# Fitting a helical minibinder to lipoprotein signal peptidase

Lipoprotein signal peptidase from Gammaproteobacteria poses a problem of mixed chemistry. The site combines oily membrane helices with polar and charged groups, and a 73-residue binder must accommodate both.

Target: MPNIQFFSNLFDIMQERKKTSQLSWLWLSAFIIVLDYLSKWWMTLWLDKTRIVSVFPCLNFILTHNFGAAFSFLGQASGWQRWVFSAISGIVSIYLIRLLYRGGLNNGVACAVSLILGGAIGNLYDRLSLGYVIDFIDFCLGYWHFATFNLADTAISIGAVLWIVSSYKHDKK

Starting binder: SMIARLFSMSPEEMAEDSFHMLGALMKMLAKMLDDDDDEDEEEEEEYLGLAVYAMLLQRAQRRAAQQQQRQNQ

The predicted pose of the binder on its target:
């Protein structure tokens, strides 16, 4: 019984030491950013707006320039949507970097934060440099088309799921 | 519930949520710039949830825009 309590106390000390910076996870974010950029660049070279490449019955590559037309009734000529979305992504990115700097995240949450950060920056880069987001993955279920998206979106979605799963596991214990 | 709402939101609801989201994030940024405040675990989870929702909301808005373009063509 004392040996088990000793190991539990040792784990507590090791956990406290792990509260140091987790900025090494930024390498995952950088990897995501590079992959997102390269995939968009390659797809822009390979596809025109009229070309569709069917990989599987439910998966196509179609080049789309997405301006976020959900605000189209607010001014189709204005383009202000890029600045709102950029501000949101910028603030989110700053917060996520601060979380990794402060440390104390379990590995699943740190991975999720890194994935979301990479995706947020990837789409932010498009909005800042081009004024729109490049989307090229068209996923469909039969006749229903889900949407055209990119690797940054994929990273954000995976990160969101991973965050929820990792938080649930942690709370369970 | 937030996730379910993202799948059923109208473009106008998404626009309104984007403005509220920006306001909440600016408030978070202002608190973050106050170096004397440490976030507790409950506050950290709230802000991370806000960040995740903000990114998912942007994706939902792009999906709605694509569906509108598809209908107009």
């Amino acid at each position: 019984m004392p040996n088990i309590q000793f190991f539990s106390n040792l784990f507590d000390i090791m956990q406290e030491r792990k509260k140091t910076s987790q900025l090494s996870w930024l390498w995952l974010s950088a990897f995501i950013i590079v992959l997102d950029y390269l995939s968009k660049w390659w797809m822009t070279l390979w596809l025109d707006k009229t070309r569709i490449v069917s990989v599987f019955p439910c998966l196509n590559f179609i080049l789309t320039h997405n301006f976020g037309a959900a605000f189209s009734f607010l001014g189709q000529a204005s383009g202000w949507q890029r600045w709102v979305f950029s501000a949101i992504s910028g603030i989110v990115s700053i917060y996520l970097i601060r979380l990794l700097y402060r440390g104390g995240l379990n590995n699943g949450v740190a991975c999720a934060v890194s994935l979301i950060l990479g995706g947020a920056i990837g789409n932010l880069y498009d909005r800042l440099s081009l004024g729109y987001v490049i989307d090229f993955i068209d996923f469909c279920l039969g006749y229903w088309h889900f949407a055209t998206f990119n690797l940054a979106d994929t990273a954000i979605s995976i990160g969101a799921v991973l965050w929820i799963v990792s938080s649930y596991k942690h709370d369970k214990k | 519930s937030m996730i379910a709402r993202l799948f059923s939101m109208s473009p106008e609801e998404m626009a309104e949520d984007s403005f509220h989201m920006l306001g909440a994030l600016m408030k978070m940024l202002a608190k973050m710039l106050d170096d004397d405040d440490d976030e507790d675990e409950e506050e950290e989870e709230e802000y991370l949830g806000l960040a995740v929702y903000a990114m998912l909301l942007q994706r939902a808005q792009r999906r709605a825009a694509q569906q509108q373009q598809r209908q107009n063509q």

All structures and changes in binding described here are computed, not measured. Each step makes one or more swaps in the template, the best binder so far.

## The binder's third helix and its neighbors

Step 1 combines E44M, Y47N and Q61M. Binder Glu44 touches the target's Leu99 and makes a backbone hydrogen bond with Tyr95. Binder Tyr47 also meets Tyr95, while Gln61 lies against the target's Ala70 and Phe85. The variant is predicted to bind more avidly than the starting design, and becomes the template. Met44 keeps Leu99, Asn47 keeps Tyr95 and Met61 keeps Phe85. Methionine plausibly suits these oily partners better than polar side chains do, though no swap is isolated.

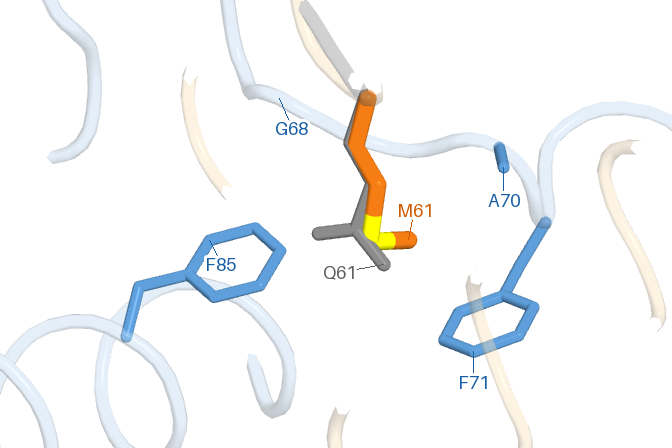
Q61M near target Ala70, Phe71 and Phe85, with the old side chain gray, the new one orange and target residues blue. In every panel, a dashed line is a polar contact in that particular model; the text counts only contacts that most of the models share.

Step 2, E45T, removes a glutamate near the target's like-charged Asp171. What it does, in the prediction, is leave binding about as it was, so the template stays. Thr45 only grazes target Trp163, and the repulsion it relieves was perhaps minor.

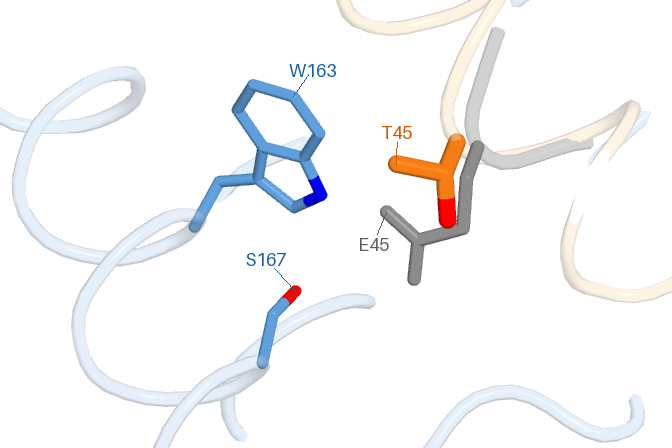
E45T beside target Trp163 and Ser167.

Step 3 joins E12D, L48R and R62K. Binder Glu12 touches target Phe73, Leu48 nestles among target Leu99, Val113 and Trp163, and Arg62 forms salt bridges with target Asp135 and Asp153. Due to these swaps, the modelled interaction is undermined, and they are dropped. Asp12 nearly loses Phe73, while Lys62 retains both bridges. Arg48 keeps Trp163 and hydrogen-bonds to target Ser167, but abandons Leu99 and Val113. Placing a charge in that hydrophobic pocket is a likely cost.

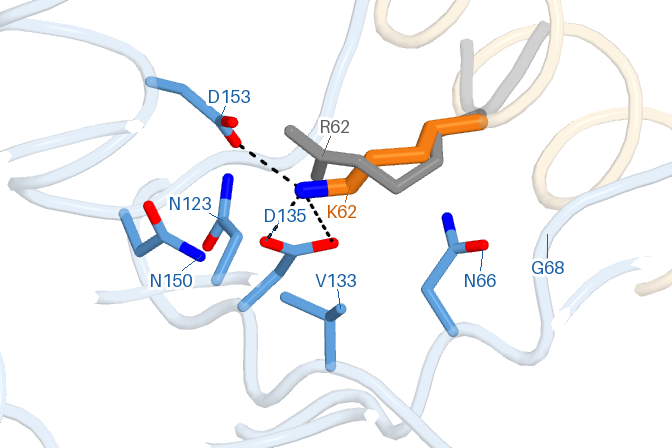
R62K among target Asn66, Asp135 and Asp153.

Step 4 makes K27E, M44E, N47F and G49Q. Binder Lys27 has no lasting contact, while Met44, Asn47 and Gly49 meet target Leu99, Tyr95 and, faintly, Trp163, respectively. There is reason to expect weaker binding, and the template stands. Glu27 remains unengaged, Glu44 gains a salt bridge to target Arg102, and Gln49 leans on Trp163. Phe47 still meets Tyr95, but binder Glu39 loses its hold on that ring, possibly through crowding.

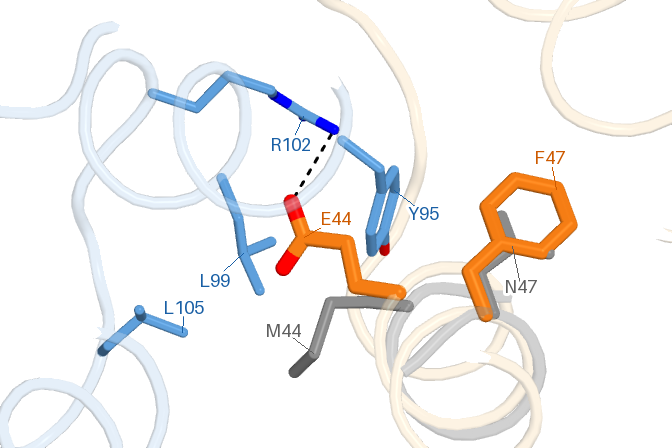
M44E and N47F near target Tyr95, Leu99 and Arg102.

Step 5 brings L25F, N47S and Q66L. Binder Leu25, in the second helix, covers target Ile88, Ile91 and Val92. Asn47 meets target Tyr95, and Gln66 hydrogen-bonds to target Asp135 and the Thr148 backbone. This variant is expected to bind far less avidly and is discarded. No reliable placement emerges, so the cause is uncertain, although leucine cannot supply the hydrogen bonds of glutamine's amide.

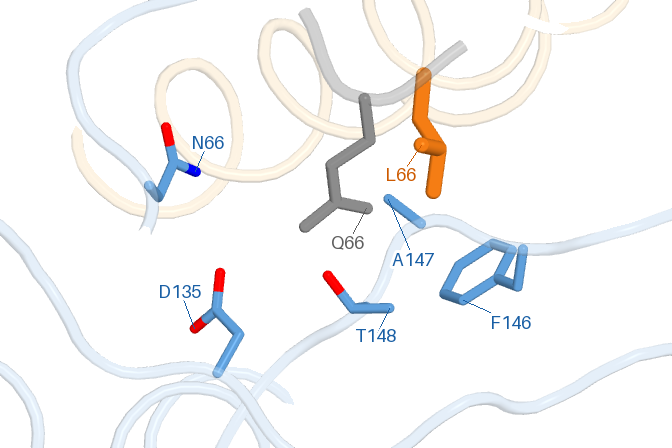
Q66L near target Asp135 and Thr148.

## Along the third helix, from Leu99 to Ala69 of the target

Step 6, L48F, enlarges the leucine that meets target Leu99, Val113 and Trp163. Its predicted effect is to leave binding essentially unchanged, and leucine stays. Phe48 gives up Leu99 but reaches target Leu96, Ala112 and Ile116. The pocket apparently accepts a larger hydrophobic group without rewarding it.

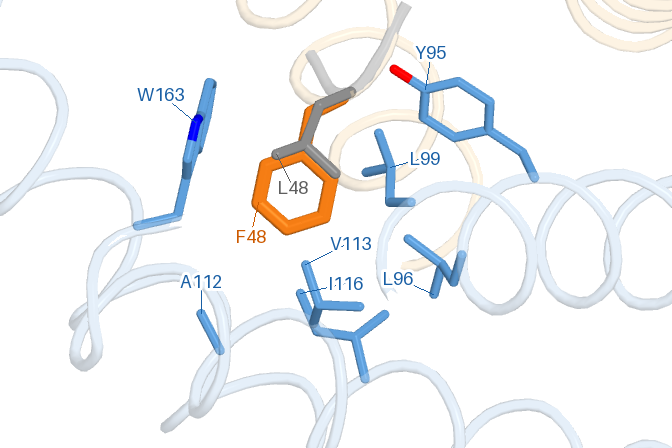
L48F amid target Leu96, Val113, Ile116 and Trp163.

Step 7, M44K, replaces the methionine resting on target Leu99. The computed interaction is largely undisturbed, and the swap is not kept. Lys44 touches the same leucine, probably through its hydrocarbon stem. Target Arg102 trades its salt bridge with binder Glu39 for one with Asp38.

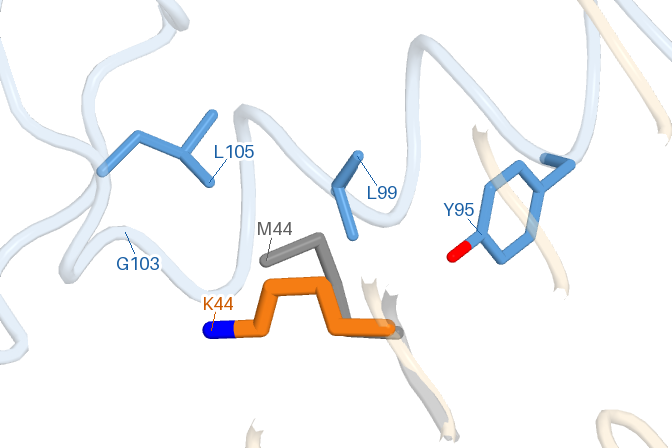
M44K beside target Tyr95 and Leu99.

Step 8, A65P, alters a helical alanine touching target Ala69. Weaker binding is expected, so alanine remains. Pro65 preserves the contact, but binder Leu48 loses target Leu99 and binder Arg63 loses target Phe146. Proline lacks the backbone hydrogen that helices use, and may distort this one.

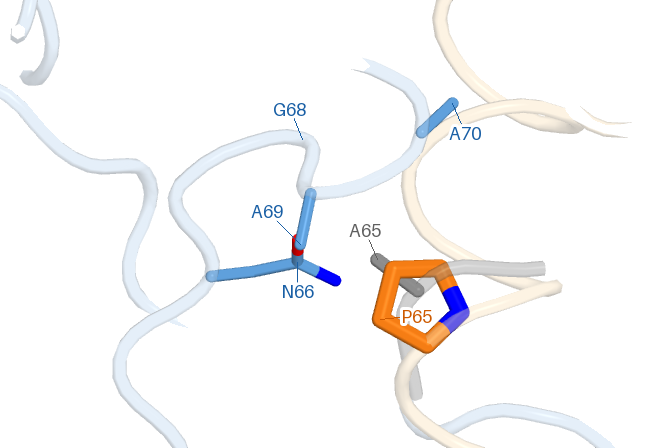
A65P beside target Gly68, Ala69 and Ala70.

Step 9, L48P, returns to the leucine lodged against target Leu99, Val113 and Trp163. The variant is predicted to bind much less avidly and is set aside. The model cannot settle on a complex. Proline probably both underfills the pocket and disrupts the helix.

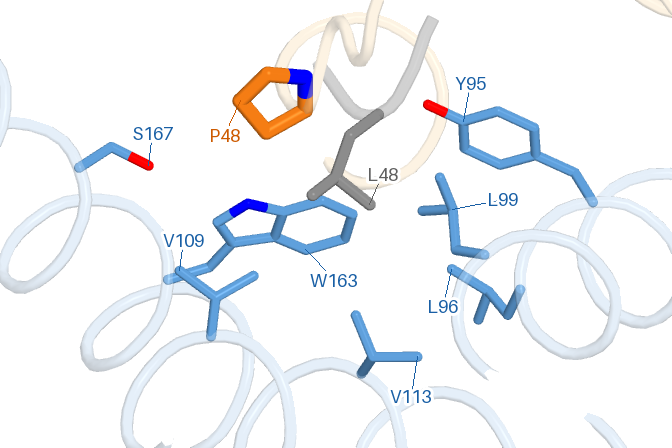
L48P near target Leu99, Val113 and Trp163.

## The acidic patch and the surrounding helices

Step 10 combines L25H, E45Q, G49E and R62K. Binder Leu25 covers target Ile88, Ile91 and Val92, Glu45 lies near target Asp171, and Gly49 grazes target Trp163. Arg62 bridges the two target aspartates but sits close to the target's positive Arg127. Together the swaps are predicted to boost binding, and all enter the template. His25 keeps both isoleucines, Gln45 hydrogen-bonds to target Trp163 and Ser167, and Glu49 rests on Trp163. Lys62 holds both bridges without the close approach to Arg127. Relieved repulsion may help, but R62K also appeared in step 3, and the credit cannot be divided.

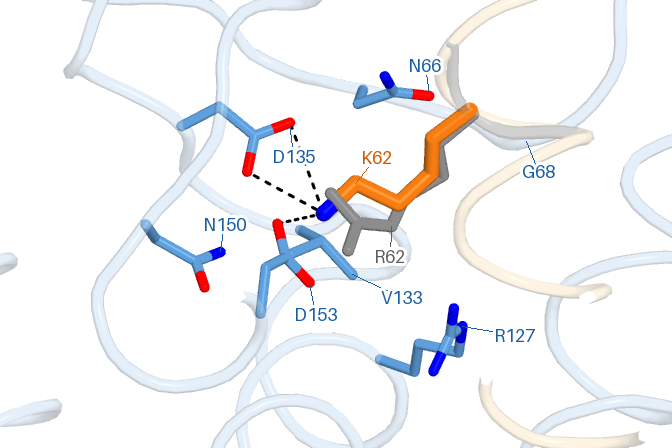
R62K near target Arg127, Asp135 and Asp153.

Step 11, R59I, replaces an arginine lying against target Asp153. Due to this swap, the predicted interaction is reinforced, and it is carried forward. Ile59 still touches Asp153 and adds target Ile156, although binder Gln45 loses its hydrogen bonds. With Lys62 already pairing with the aspartate, hydrophobic contact seems worth more here than another positive charge.

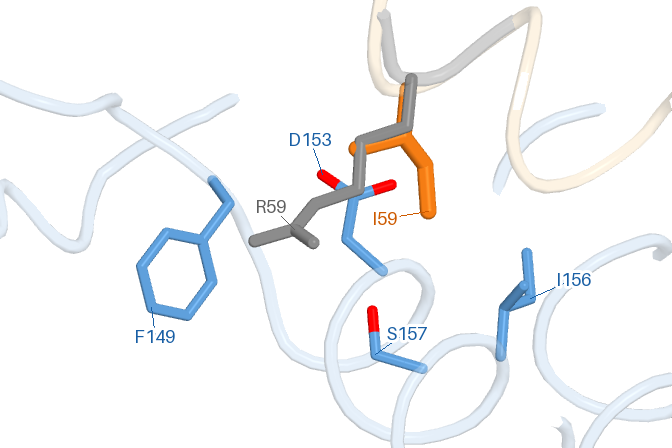
R59I beside target Asp153 and Ile156.

## The second helix and the loops

Step 12, L29F, changes the leucine touching target Ile91. There is reason to expect neither stronger nor weaker binding, so the template stays. Phe29 finds only the same partner, suggesting that its extra bulk goes unused.

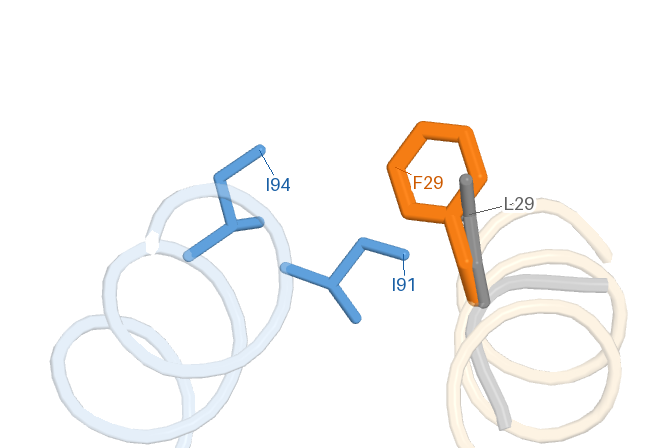
L29F near target Ile91 and Ile94.

Step 13 makes E12V, S18Y, N47F and Q66M. Binder Glu12 now lacks a stable contact, Ser18 touches target Trp80 and Phe85, Asn47 meets target Tyr95, and Gln66 bonds to target Asp135 and Thr148. The variant is expected to bind far less avidly and is dropped. Val12 reaches target Phe73, Tyr18 exchanges Trp80 for target Val84 and Ile88, and Phe47 stays on Tyr95. Met66 moves to target Thr64, forfeiting both hydrogen bonds. As in step 5, losing glutamine is a plausible but unproven cause.

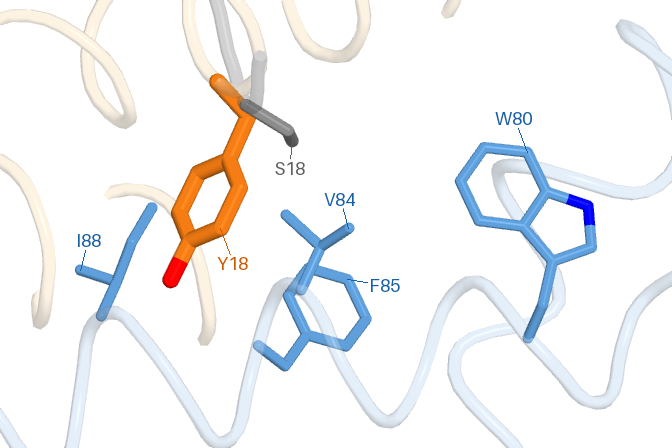
S18Y among target Trp80, Val84, Phe85 and Ile88.

Step 14 joins E39D, L56F and L57H. Glu39, in a binder loop, engages target Tyr95 and forms a salt bridge with Arg102. Binder Leu56 and Leu57 touch target Ala160 and Phe85, respectively. The combination is predicted to reduce binding and is not kept. The shorter Asp39 retains hydrogen bonds but loses the bridge, and His57 scarcely reaches Phe85. These losses may outweigh Phe56's added contact with target Ser157.

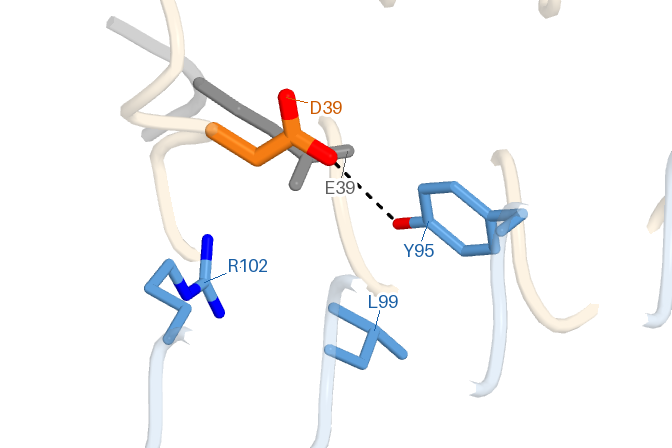
E39D near target Tyr95 and Arg102.

Step 15 brings E12V, L29Y and A54V. Binder Glu12 is unengaged, Leu29 touches target Ile91, and Ala54 brushes target Phe85 and Ile88. The modelled interaction is severely undermined, and the template stands. Val12 finds no steady partner, Tyr29 keeps Ile91, and Val54 presses on Ile88. These contacts do not explain so large a decline.

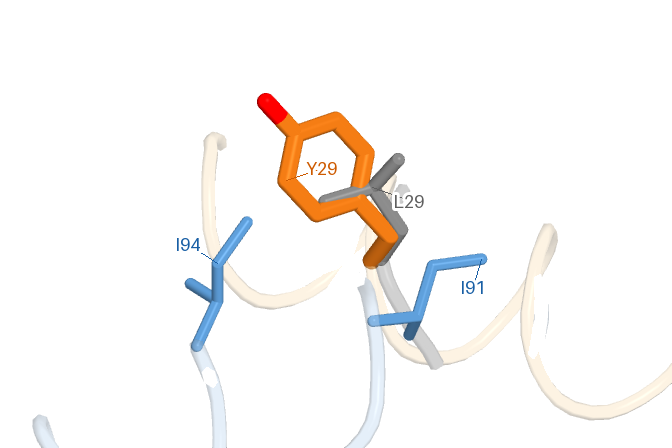
L29Y near target Ile91 and Ile94.

Step 16, A64I, enlarges a third-helix alanine with no persistent target contact. There is reason to expect stronger binding, and the swap is kept. Ile64 reaches Ala69 in a target loop, while binder Ala15 and Met61 gain target Phe71 and binder Glu12 regains Phe73. The branched side chain may help seat this loop against the binder.

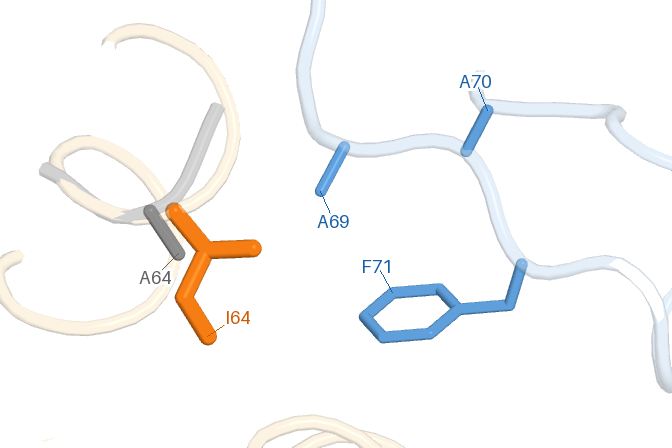
A64I beside target Ala69, Ala70 and Phe71.

## What the site asks of a binder

The best design carries the swaps of steps 1, 10, 11 and 16. It is predicted to bind far better than the starting binder, with a confidently modelled interface.

Final binder: SMIARLFSMSPEEMAEDSFHMLGAHMKMLAKMLDDDDDEDEEEMQENLELAVYAMLLQIAMKRIAQQQQRQNQ

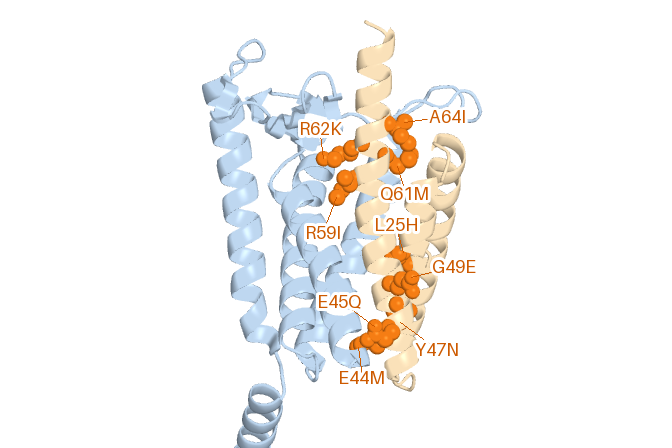
The final complex, with the target pale blue, the binder pale orange and side chains changed from the start as orange spheres.

The predictions favor hydrophobic side chains along the target's helices. Binder Leu22, Met32, Val52 and Met55 supply much of this surface, though none was varied. Position 48 takes leucine or phenylalanine against target Val113 and Trp163. The clearest individual gains come from isoleucine at 59, beside target Ile156, and at 64, beside target Ala69.

The favored designs also keep particular polar contacts: a positive side chain at binder position 62 for target Asp135 and Asp153, Gln66 for target Asp135 and Thr148, and Glu39 for target Tyr95 and Arg102. Support for these comes only from combined swaps.

The predictions argue against proline at binder positions 48 and 65 and, less directly, against arginine at 48, phenylalanine at 47 and nonpolar replacements at 66. Phenylalanine at 29 or 48 brings no computed benefit, so extra bulk alone is not enough.